# Side-chain edits to a minibinder against aminodeoxychorismate lyase

The binder covers a surface of helices and loops on aminodeoxychorismate lyase from Pseudomonadota. Nonpolar residues lie there among several arginines and a few acidic side chains, with a proline-rich loop near the C-terminus.

Target sequence: MPGSSQPPPGAGLAHPVWVNGRAAGEVSALERGLHFGDGLFETIACVGGRARFLPLHLRRLAAGCARLGLAAPDEAILRAEVRQLAAQAARAIIKVLLTRGAAASRGYALSGAEAPTRICLRYAWPPEDPEPAREGVRVRIAALRLGENPALAGLKHCNRLEQVLARREWTDSGIAEALMFSSSGALICGTMSNVFLVRDGKLYTPRVDRCGVAGIMRQVVLAAAADLGLAAEERVLDRGDLEAAGELFLTNALIGIRPVRELEGRALSPGALTRRLQERVAPLLEARVPLPEEAGGA

Starting binder, 78 residues: MLSEEEKREKAIELFPSAKAVLDLLYEIRKRGEPPTKEEREKLSKIIKKFKENGFEFDGEEEALDEIYLYLLFSKRNS

Backbone model:
């Protein structure tokens, strides 16, 4: 296992965790997030104190709140908290977790008096090896099948046990991800990524309307494809579609676009469409070159 | 205060054809060097237009990053 890259105590940070806007390291044992996974989360990459895709993360969180009937936090407050935590490190992952709060009584029922818990916390995010983005990664297929529930599909909710179990299926450090199929046999995603395939010059990604997460980078890739005039389609894909693909790549907000160079022993190569998309989105992922301005300002 | 969804919708109104701006931002970032004087003038006008329409940014770098996203997702089918 790679070691933690958390800053040592005394690196200018006493509490890299904020709960409801205050530095804190604990929540109620009665937390509905703990008991029921009654919440949503966002994982936000930050470089040079600036959060990648912050508008998209905030929009997804708000949409998730609407679907769950959960009071959305003030977006300006959330921006300020993310910005404040991110400014403390050159590279960071900011996790935002929003739960329904502590339960007033036993059971699933809501009293209507629940006070949501908002957690913002910072993880260290060391510079990554460029080889996975350049050369691609090795990938397997998970034996565990995702349950289908349209009421929850697309949400980045706190019920992640399926992904934990799928991740337990391998220990080989040379395997970067496992692709997951649904109970109906549809290709859906990786354990912590979305997946795209290229066939006959056309880009495809699985629909996430029955299960899976509507990924931030997934949205960015689809928008970038449209901007480039590339034919792209969200659809129900199966194992045959996966086996017929000439290019495969994984996406999430941290990795960007990561080609697959091997799937269950079958060799693949980063392809031309993958490279075009990587190049098109790179300005959103790379560390910024400062804009020229006069010293001392004016 | 505009929500992020409202900002996305507003960007469509501001730049119905966003391609030139997206290409400008892409070229600057791909090059990895500071914008030229001419590029900076174009960028300043774009940022000003967004600010005049209710967008708030914490500095020019944040403005450029977020404007890129708003325009990327505001693109209309041609």
């Amino acid at each position: 296992m790679p070691g933690s890259s958390q800053p040592p105590p005394g690196a200018g940070l006493a509490h890299p965790v904020w709960v409801n806007g205050r530095a804190a390291g604990e929540v109620s044992a009665l937390e509905r997030g703990l008991h029921f996974g009654d919440g949503l989360f966002e994982t936000i990459a930050c470089v040079g104190g600036r959060a990648r895709f912050l508008p998209l993360h905030l929009r997804r969180l708000a949409a998730g709140c609407a679907r769950l009937g959960l009071a959305a936090p003030d977006e300006a407050i959330l921006r300020a908290e993310v910005r404040q935590l991110a400014a403390q490190a050159a590279r960071a992952i900011i996790k935002v977790l929003l739960t329904r709060g502590a339960a007033a009584s036993r059971g699933y029922a809501l009293s209507g008096a629940e006070a949501p818990t908002r957690i913002c916390l910072r993880y260290a995010w060391p510079p990554e090896d460029p080889e996975p983005a350049r050369e691609g990664v090795r990938v397997r297929i998970a034996a565990l099948r995702l349950g289908e529930n349209p009421a929850l599909a697309g949400l980045k909710h706190c019920n992640r046990l399926e992904q934990v179990l799928a991740r337990r299926e391998w220990t080989d450090s040379g395997i970067a991800e496992a692709l997951m199929f649904s109970s109906s046999g549809a290709l859906i995603c990786g354990t912590m990524s979305n997946v795209f395939l290229v066939r006959d010059g056309k880009l495809y990604t699985p629909r996430v309307d029955r299960c899976g997460v509507a990924g931030i980078m997934r949205q960015v890739v689809l928008a970038a494809a449209a901007d480039l005039g590339l034919a792209a389609e969200e659809r129900v894909l199966d194992r045959g579609d996966l086996e017929a693909a000439g290019e495969l790549f994984l996406t999430n907000a941290l990795i960007g676009i990561r080609p697959v160079r091997e799937l269950e022993g079958r060799a693949l190569s980063p392809g031309a469409l993958t490279r075009r998309l990587q190049e098109r989105v790179a300005p959103l992922l790379e560390a910024r070159v400062p804009l020229p301005e006069e010293a001392g300002g004016a | 205060m505009l929500s992020e969804e409202e900002k996305r919708e507003k960007a469509i109104e501001l730049f119905p054809s966003a391609k030139a701006v997206l290409d400008l931002l892409y070229e600057i970032r791909k090059r990895g060097e500071p914008p030229t004087k001419e590029e900076r003038e174009k960028l300043s006008k774009i940022i000003k237009k967004f600010k005049e329409n209710g967008f708030e940014f914490d500095g020019e770098e944040e403005a450029l990053d977020e404007i890129y996203l708003y325009l990327l997702f505001s693109k209309r089918n041609s």

All structures and binding outcomes described here come from computation, and none has been measured. Each step edits the incumbent, the best design so far. Residues belong to the binder unless assigned to the target.

## Step 1. Pro35Gln/Glu60Leu/Leu64Gly/Leu72Val

Pro35Gln/Glu60Leu/Leu64Gly/Leu72Val ranks far worse than the starting design. Before the edits, loop residue Pro35 and helix 4 residues Glu60 and Leu64 gather around target Leu291, while Leu72 rests against target Ala223 and Asp227. The variant cannot be placed reliably on the target. Glycine may both remove packing and loosen helix 4, but its effect is not isolated.

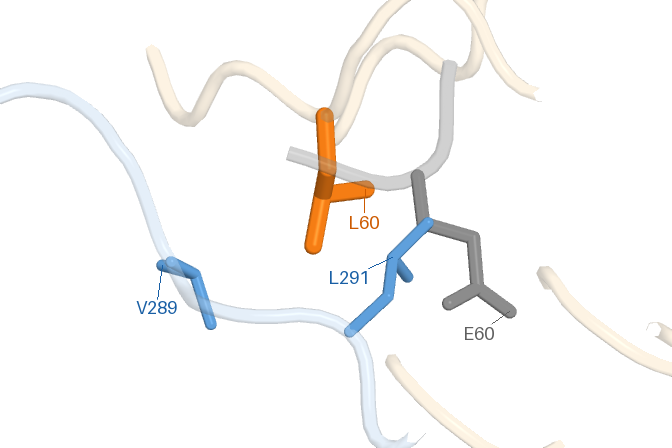
Glu60Leu beside target Val289 and Leu291, with the old side chain gray, the new one orange and target residues blue. Throughout, dashed lines are the polar contacts of just the one model drawn; the text goes by what most predictions agree on, which may be fewer bonds.

## Step 2. Glu4Gln/Asp58Arg

Glu4Gln/Asp58Arg is predicted to bind far worse. In the incumbent, Glu4 of helix 1 forms a salt bridge with target Arg79, and loop residue Asp58 lies against target Arg83. Removing acids and adding a cation near these arginines is plausibly unfavorable, although the variant yields no trustworthy complex to inspect.

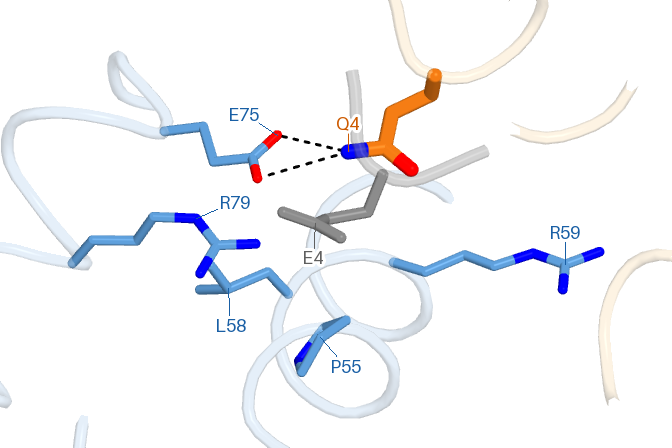
Glu4Gln with target Pro55, Leu58, Arg59, Glu75 and Arg79.

## Step 3. Met1Leu/Tyr26Trp/Gly32Phe/Glu62Asp

Met1Leu/Tyr26Trp/Gly32Phe/Glu62Asp underperforms severely in silico. The incumbent's Tyr26, in helix 2, lies against target Arg280 and Pro283, and Glu62, in helix 4, pairs with target Arg83. Loop residues Met1 and Gly32 only graze the target. The variant's binding mode is uncertain, and no single edit can be blamed.

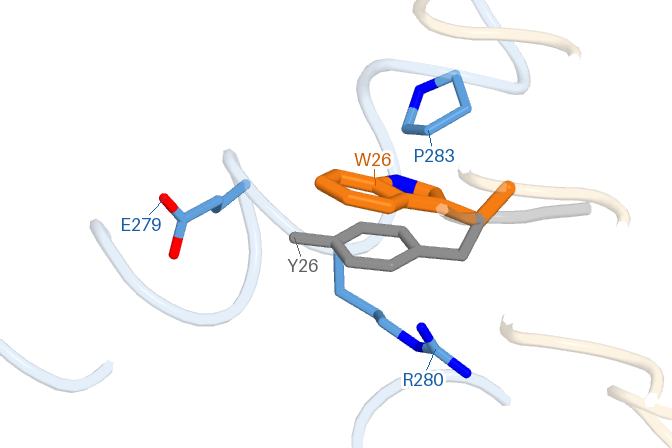
Tyr26Trp with target Glu279, Arg280 and Pro283.

## Step 4. Arg29Asp/Pro34Ala

Arg29Asp/Pro34Ala ranks worse. In helix 2, Asp29 turns a like-charge approach to target Arg288 into a salt bridge, but gives up packing against target Pro283. In the following loop, Pro34 sits against target Val289 and Pro292, whereas alanine only brushes the valine. Glu4 and Glu5 also lose contacts. Together these losses may outweigh the improved charge match.

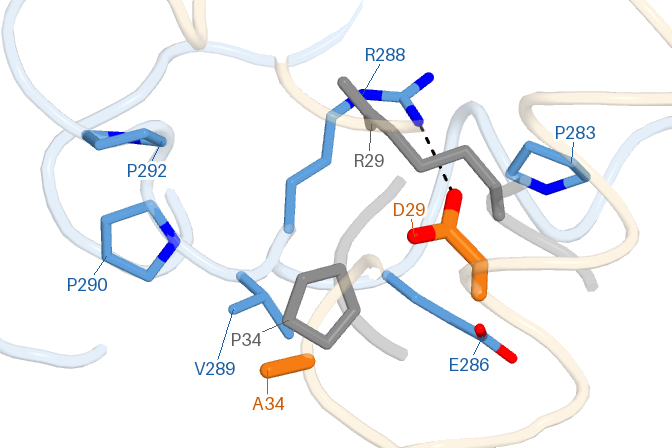
Arg29Asp/Pro34Ala with target Pro283, Arg288, Val289 and Pro292.

## Step 5. Glu4Trp/Leu22Glu

Glu4Trp/Leu22Glu is predicted to be tolerated, ranking about level with the incumbent, which stays. Trp4 lies against target Pro55, Leu56 and Arg59 but forfeits the salt bridge to target Arg79. Position 22 in helix 2, previously almost out of contact, gains one to target Arg280, while Tyr26 loses its packing on that arginine. Gains and losses may cancel.

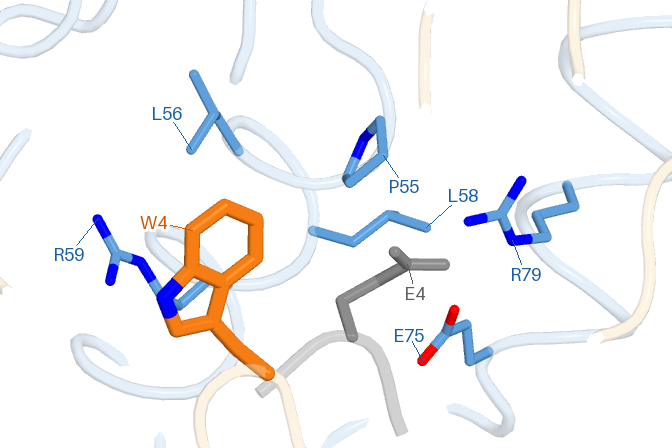
Glu4Trp with target Pro55, Leu56, Arg59 and Arg79.

## Step 6. Arg8Val/Glu61Gln

Arg8Val/Glu61Gln is predicted to bind far better and becomes the incumbent. In helix 1, Val8 keeps contact with target Arg59 without placing a positive charge beside it. In helix 4, Gln61 still touches target Arg50 and adds packing against target Arg288, Val289 and Leu291. Its hydrogen bond to the target backbone moves from Leu291 to Val289.

Relief of repulsion may contribute, as may an amide that can both donate and accept hydrogen bonds. The step does not separate the two.

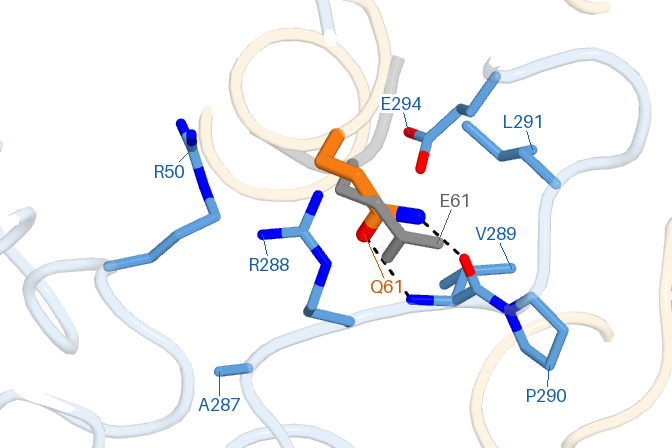
Glu61Gln with target Arg50, Arg288, Val289 and Leu291.

## Step 7. Glu62Asp

Glu62Asp alone is predicted to be highly damaging. In this incumbent, Glu62 forms salt bridges with target Arg50, Arg79 and Arg83. Aspartate, shorter by a methylene, loses the link to target Arg79, although Glu66 gains one to target Arg83. Reach appears to matter in this design, but the contact changes are modest for so large a drop.

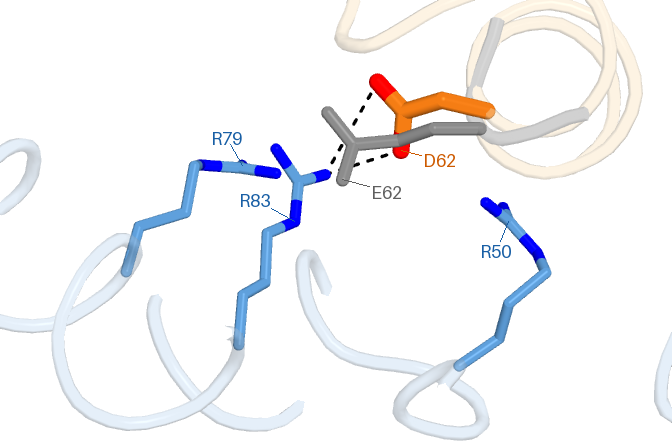
Glu62Asp with target Arg50, Arg79 and Arg83.

## Step 8. Glu5Asp/Glu62Asp

Glu5Asp/Glu62Asp ranks far worse. Asp5 in helix 1 preserves the salt bridge to target Arg59, while Asp62 retains only target Arg83 as a partner. The preceding step suggests that Glu62Asp is enough to account for the decline.

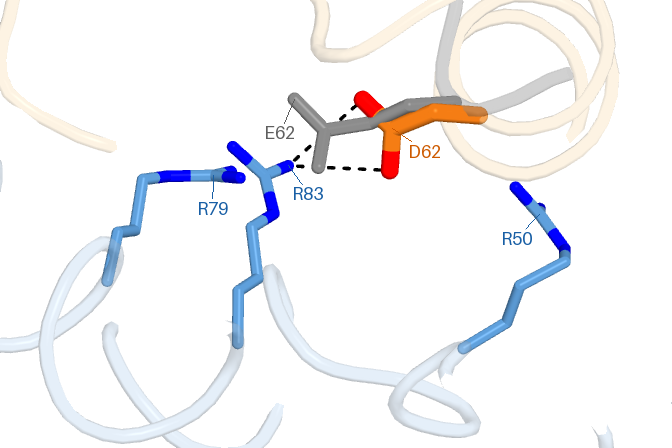
Glu62Asp near target Arg50, Arg79 and Arg83.

## Step 9. Tyr26Glu/Arg29Leu/Glu60Phe/Leu69Met

With Tyr26Glu/Arg29Leu/Glu60Phe/Leu69Met, the design underperforms by a wide margin in silico. In the incumbent, Tyr26 and Arg29 rest on target Pro283, and Tyr26 hydrogen-bonds to the backbone of target Arg280. Leu69 covers target Phe53 and Pro55, while Glu60 makes only glancing contact. Losing the aromatic ring may be costly, but without a dependable model of the bound variant the cause remains open.

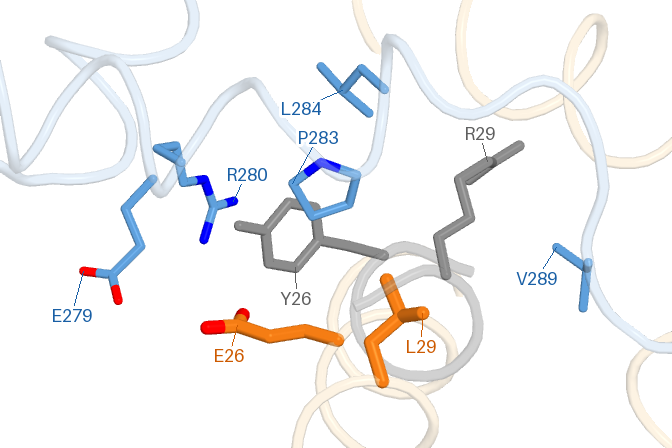
Tyr26Glu/Arg29Leu, overlaid on the earlier design's pose, with target Glu279, Arg280, Pro283, Leu284 and Val289.

## Step 10. Glu5Asp/Lys7Arg/Leu69Ile/Arg76Tyr

Glu5Asp/Lys7Arg/Leu69Ile/Arg76Tyr is predicted to bind worse. Asp5 still pairs with target Arg59, and Arg7 keeps a positive charge near target Arg79. In helix 4, Ile69 adds contact with target Leu56, whereas Tyr76 keeps target Ala223 but loses target Leu222. Glu62 also loses its salt bridge to target Arg79. Either loss could contribute.

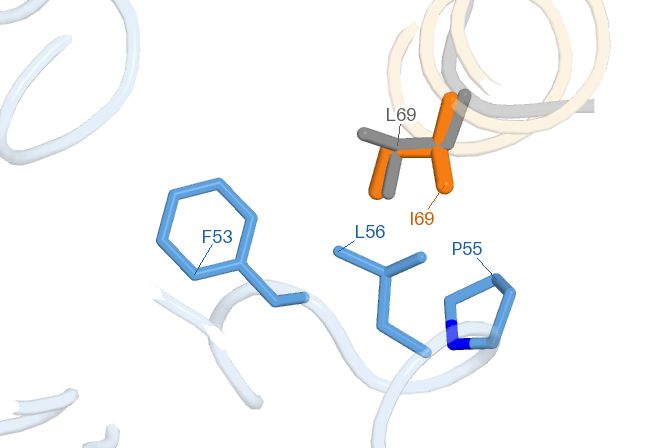
Leu69Ile with target Phe53, Pro55 and Leu56.

## Step 11. Ser3Thr/Phe73Ile/Lys75Arg/Asn77Glu

Ser3Thr/Phe73Ile/Lys75Arg/Asn77Glu outperforms the incumbent in silico, and all four edits are carried forward. Near the end of helix 4, Arg75 forms a salt bridge with target Asp227, where lysine had no stable contact. Glu77 turns a faint contact with target Arg59 into a salt bridge and hydrogen-bonds to target Gln219.

Ile73 keeps target Leu56 and Gln219 but releases target Val220 and Ala223. Loop residue Thr3, like serine, hardly reaches target Glu75. The new charge pairs are a plausible source of the gain, though neither is tested alone.

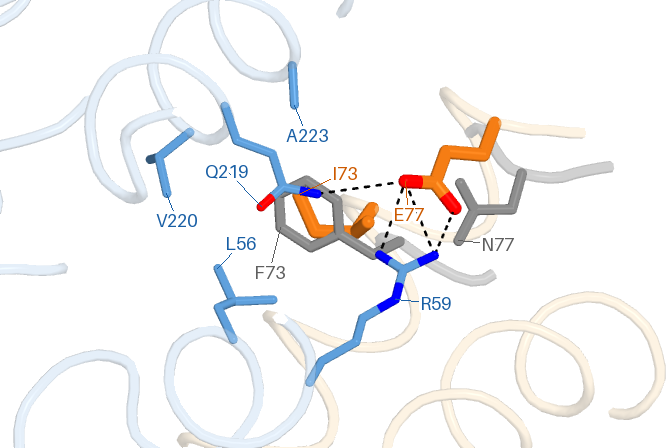
Phe73Ile/Asn77Glu with target Leu56, Arg59, Gln219, Val220 and Ala223.

## Step 12. Glu62Asp

Applied to the new incumbent, Glu62Asp ranks about the same and is not retained. Glu62 here pairs with target Arg79 and Arg83, whereas Asp62 pairs with target Arg50. Meanwhile Lys19 in helix 2 gains a salt bridge to target Asp227 and a hydrogen bond to its backbone. This may compensate, but the contacts do not fully explain the contrast with step 7.

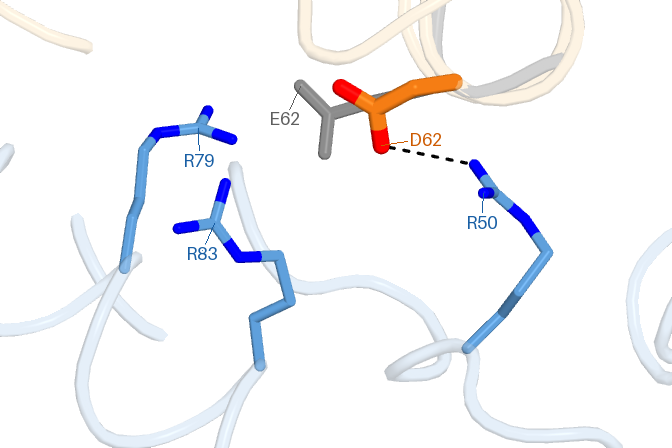
Glu62Asp alongside target Arg50, Arg79 and Arg83.

## Step 13. Glu60Ser

Glu60Ser ranks worse. Glu60 lies against target Leu291, which the small serine only skims, suggesting that glutamate's length supplies useful packing. Tyr26 and Tyr70 also lose hydrogen bonds to the target. Lys19 again engages target Asp227, so that contact does not ensure a gain.

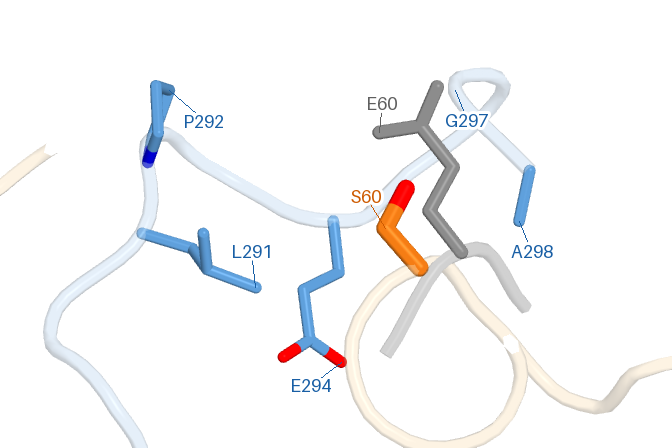
Glu60Ser with target Leu291, Pro292, Glu294 and Gly297.

## Step 14. Val8Phe

Val8Phe is predicted to be advantageous and is kept. Valine touches only target Arg59, while phenylalanine also reaches target Pro55 and Leu56. The ring probably helps by covering more nonpolar surface without restoring the original arginine's repulsion. Elsewhere, Lys19 and Leu72 gain contacts with target Asp227, and Tyr26 loses its hydrogen bond to target Arg280.

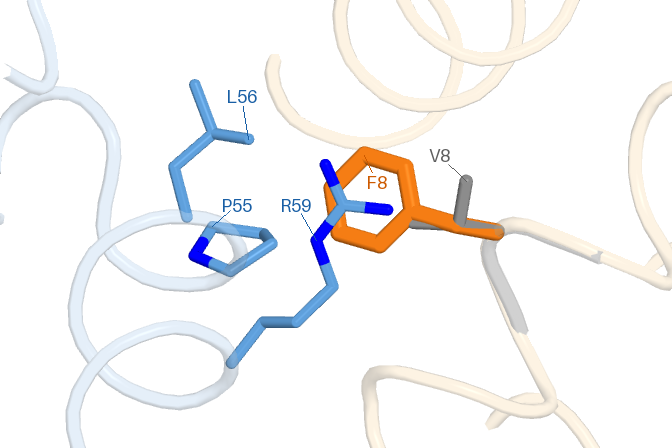
Val8Phe with target Pro55, Leu56 and Arg59.

## The resulting design and what the target favors

The best design is that of step 14. It carries Ser3Thr/Arg8Phe/Glu61Gln/Phe73Ile/Lys75Arg/Asn77Glu, ranks far better than the start and has a confidently predicted interface.

Final sequence: MLTEEEKFEKAIELFPSAKAVLDLLYEIRKRGEPPTKEEREKLSKIIKKFKENGFEFDGEQEALDEIYLYLLISRRES

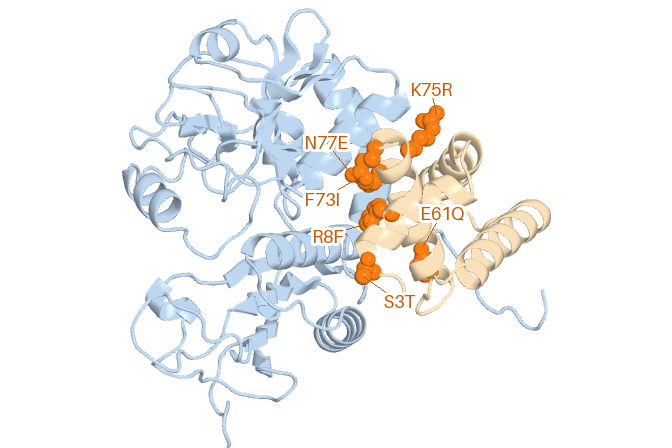
The whole final complex, with the target pale blue, the binder pale orange and side chains that differ from the start as orange spheres.

The predictions favor nonpolar coverage of the patch formed by target Phe53, Pro55 and Leu56, supplied by Phe8, Leu69, Tyr70 and Ile73. Of these, only the aromatic at position 8 is supported by an isolated edit.

Around that patch, the best model uses complementary charges. Glu5 and Glu77 meet target Arg59, while Glu4, Asp58, Glu62 and Glu66 serve the cluster of target Arg50, Arg79 and Arg83. Lys19 and Arg75 pair with target Asp227, and Arg76 with target Glu234. Toward the target's C-terminus, the favored design has aromatic Tyr26, a long side chain at position 60 and a neutral amide at 61.

The predictions discourage serine at position 60 and, on the evidence of combined edits only, cations facing the target's arginines or smaller side chains at 34 and 64. Glutamate is the safer choice at 62, since aspartate ranges from tolerated to highly damaging in silico, depending on the rest of the binder.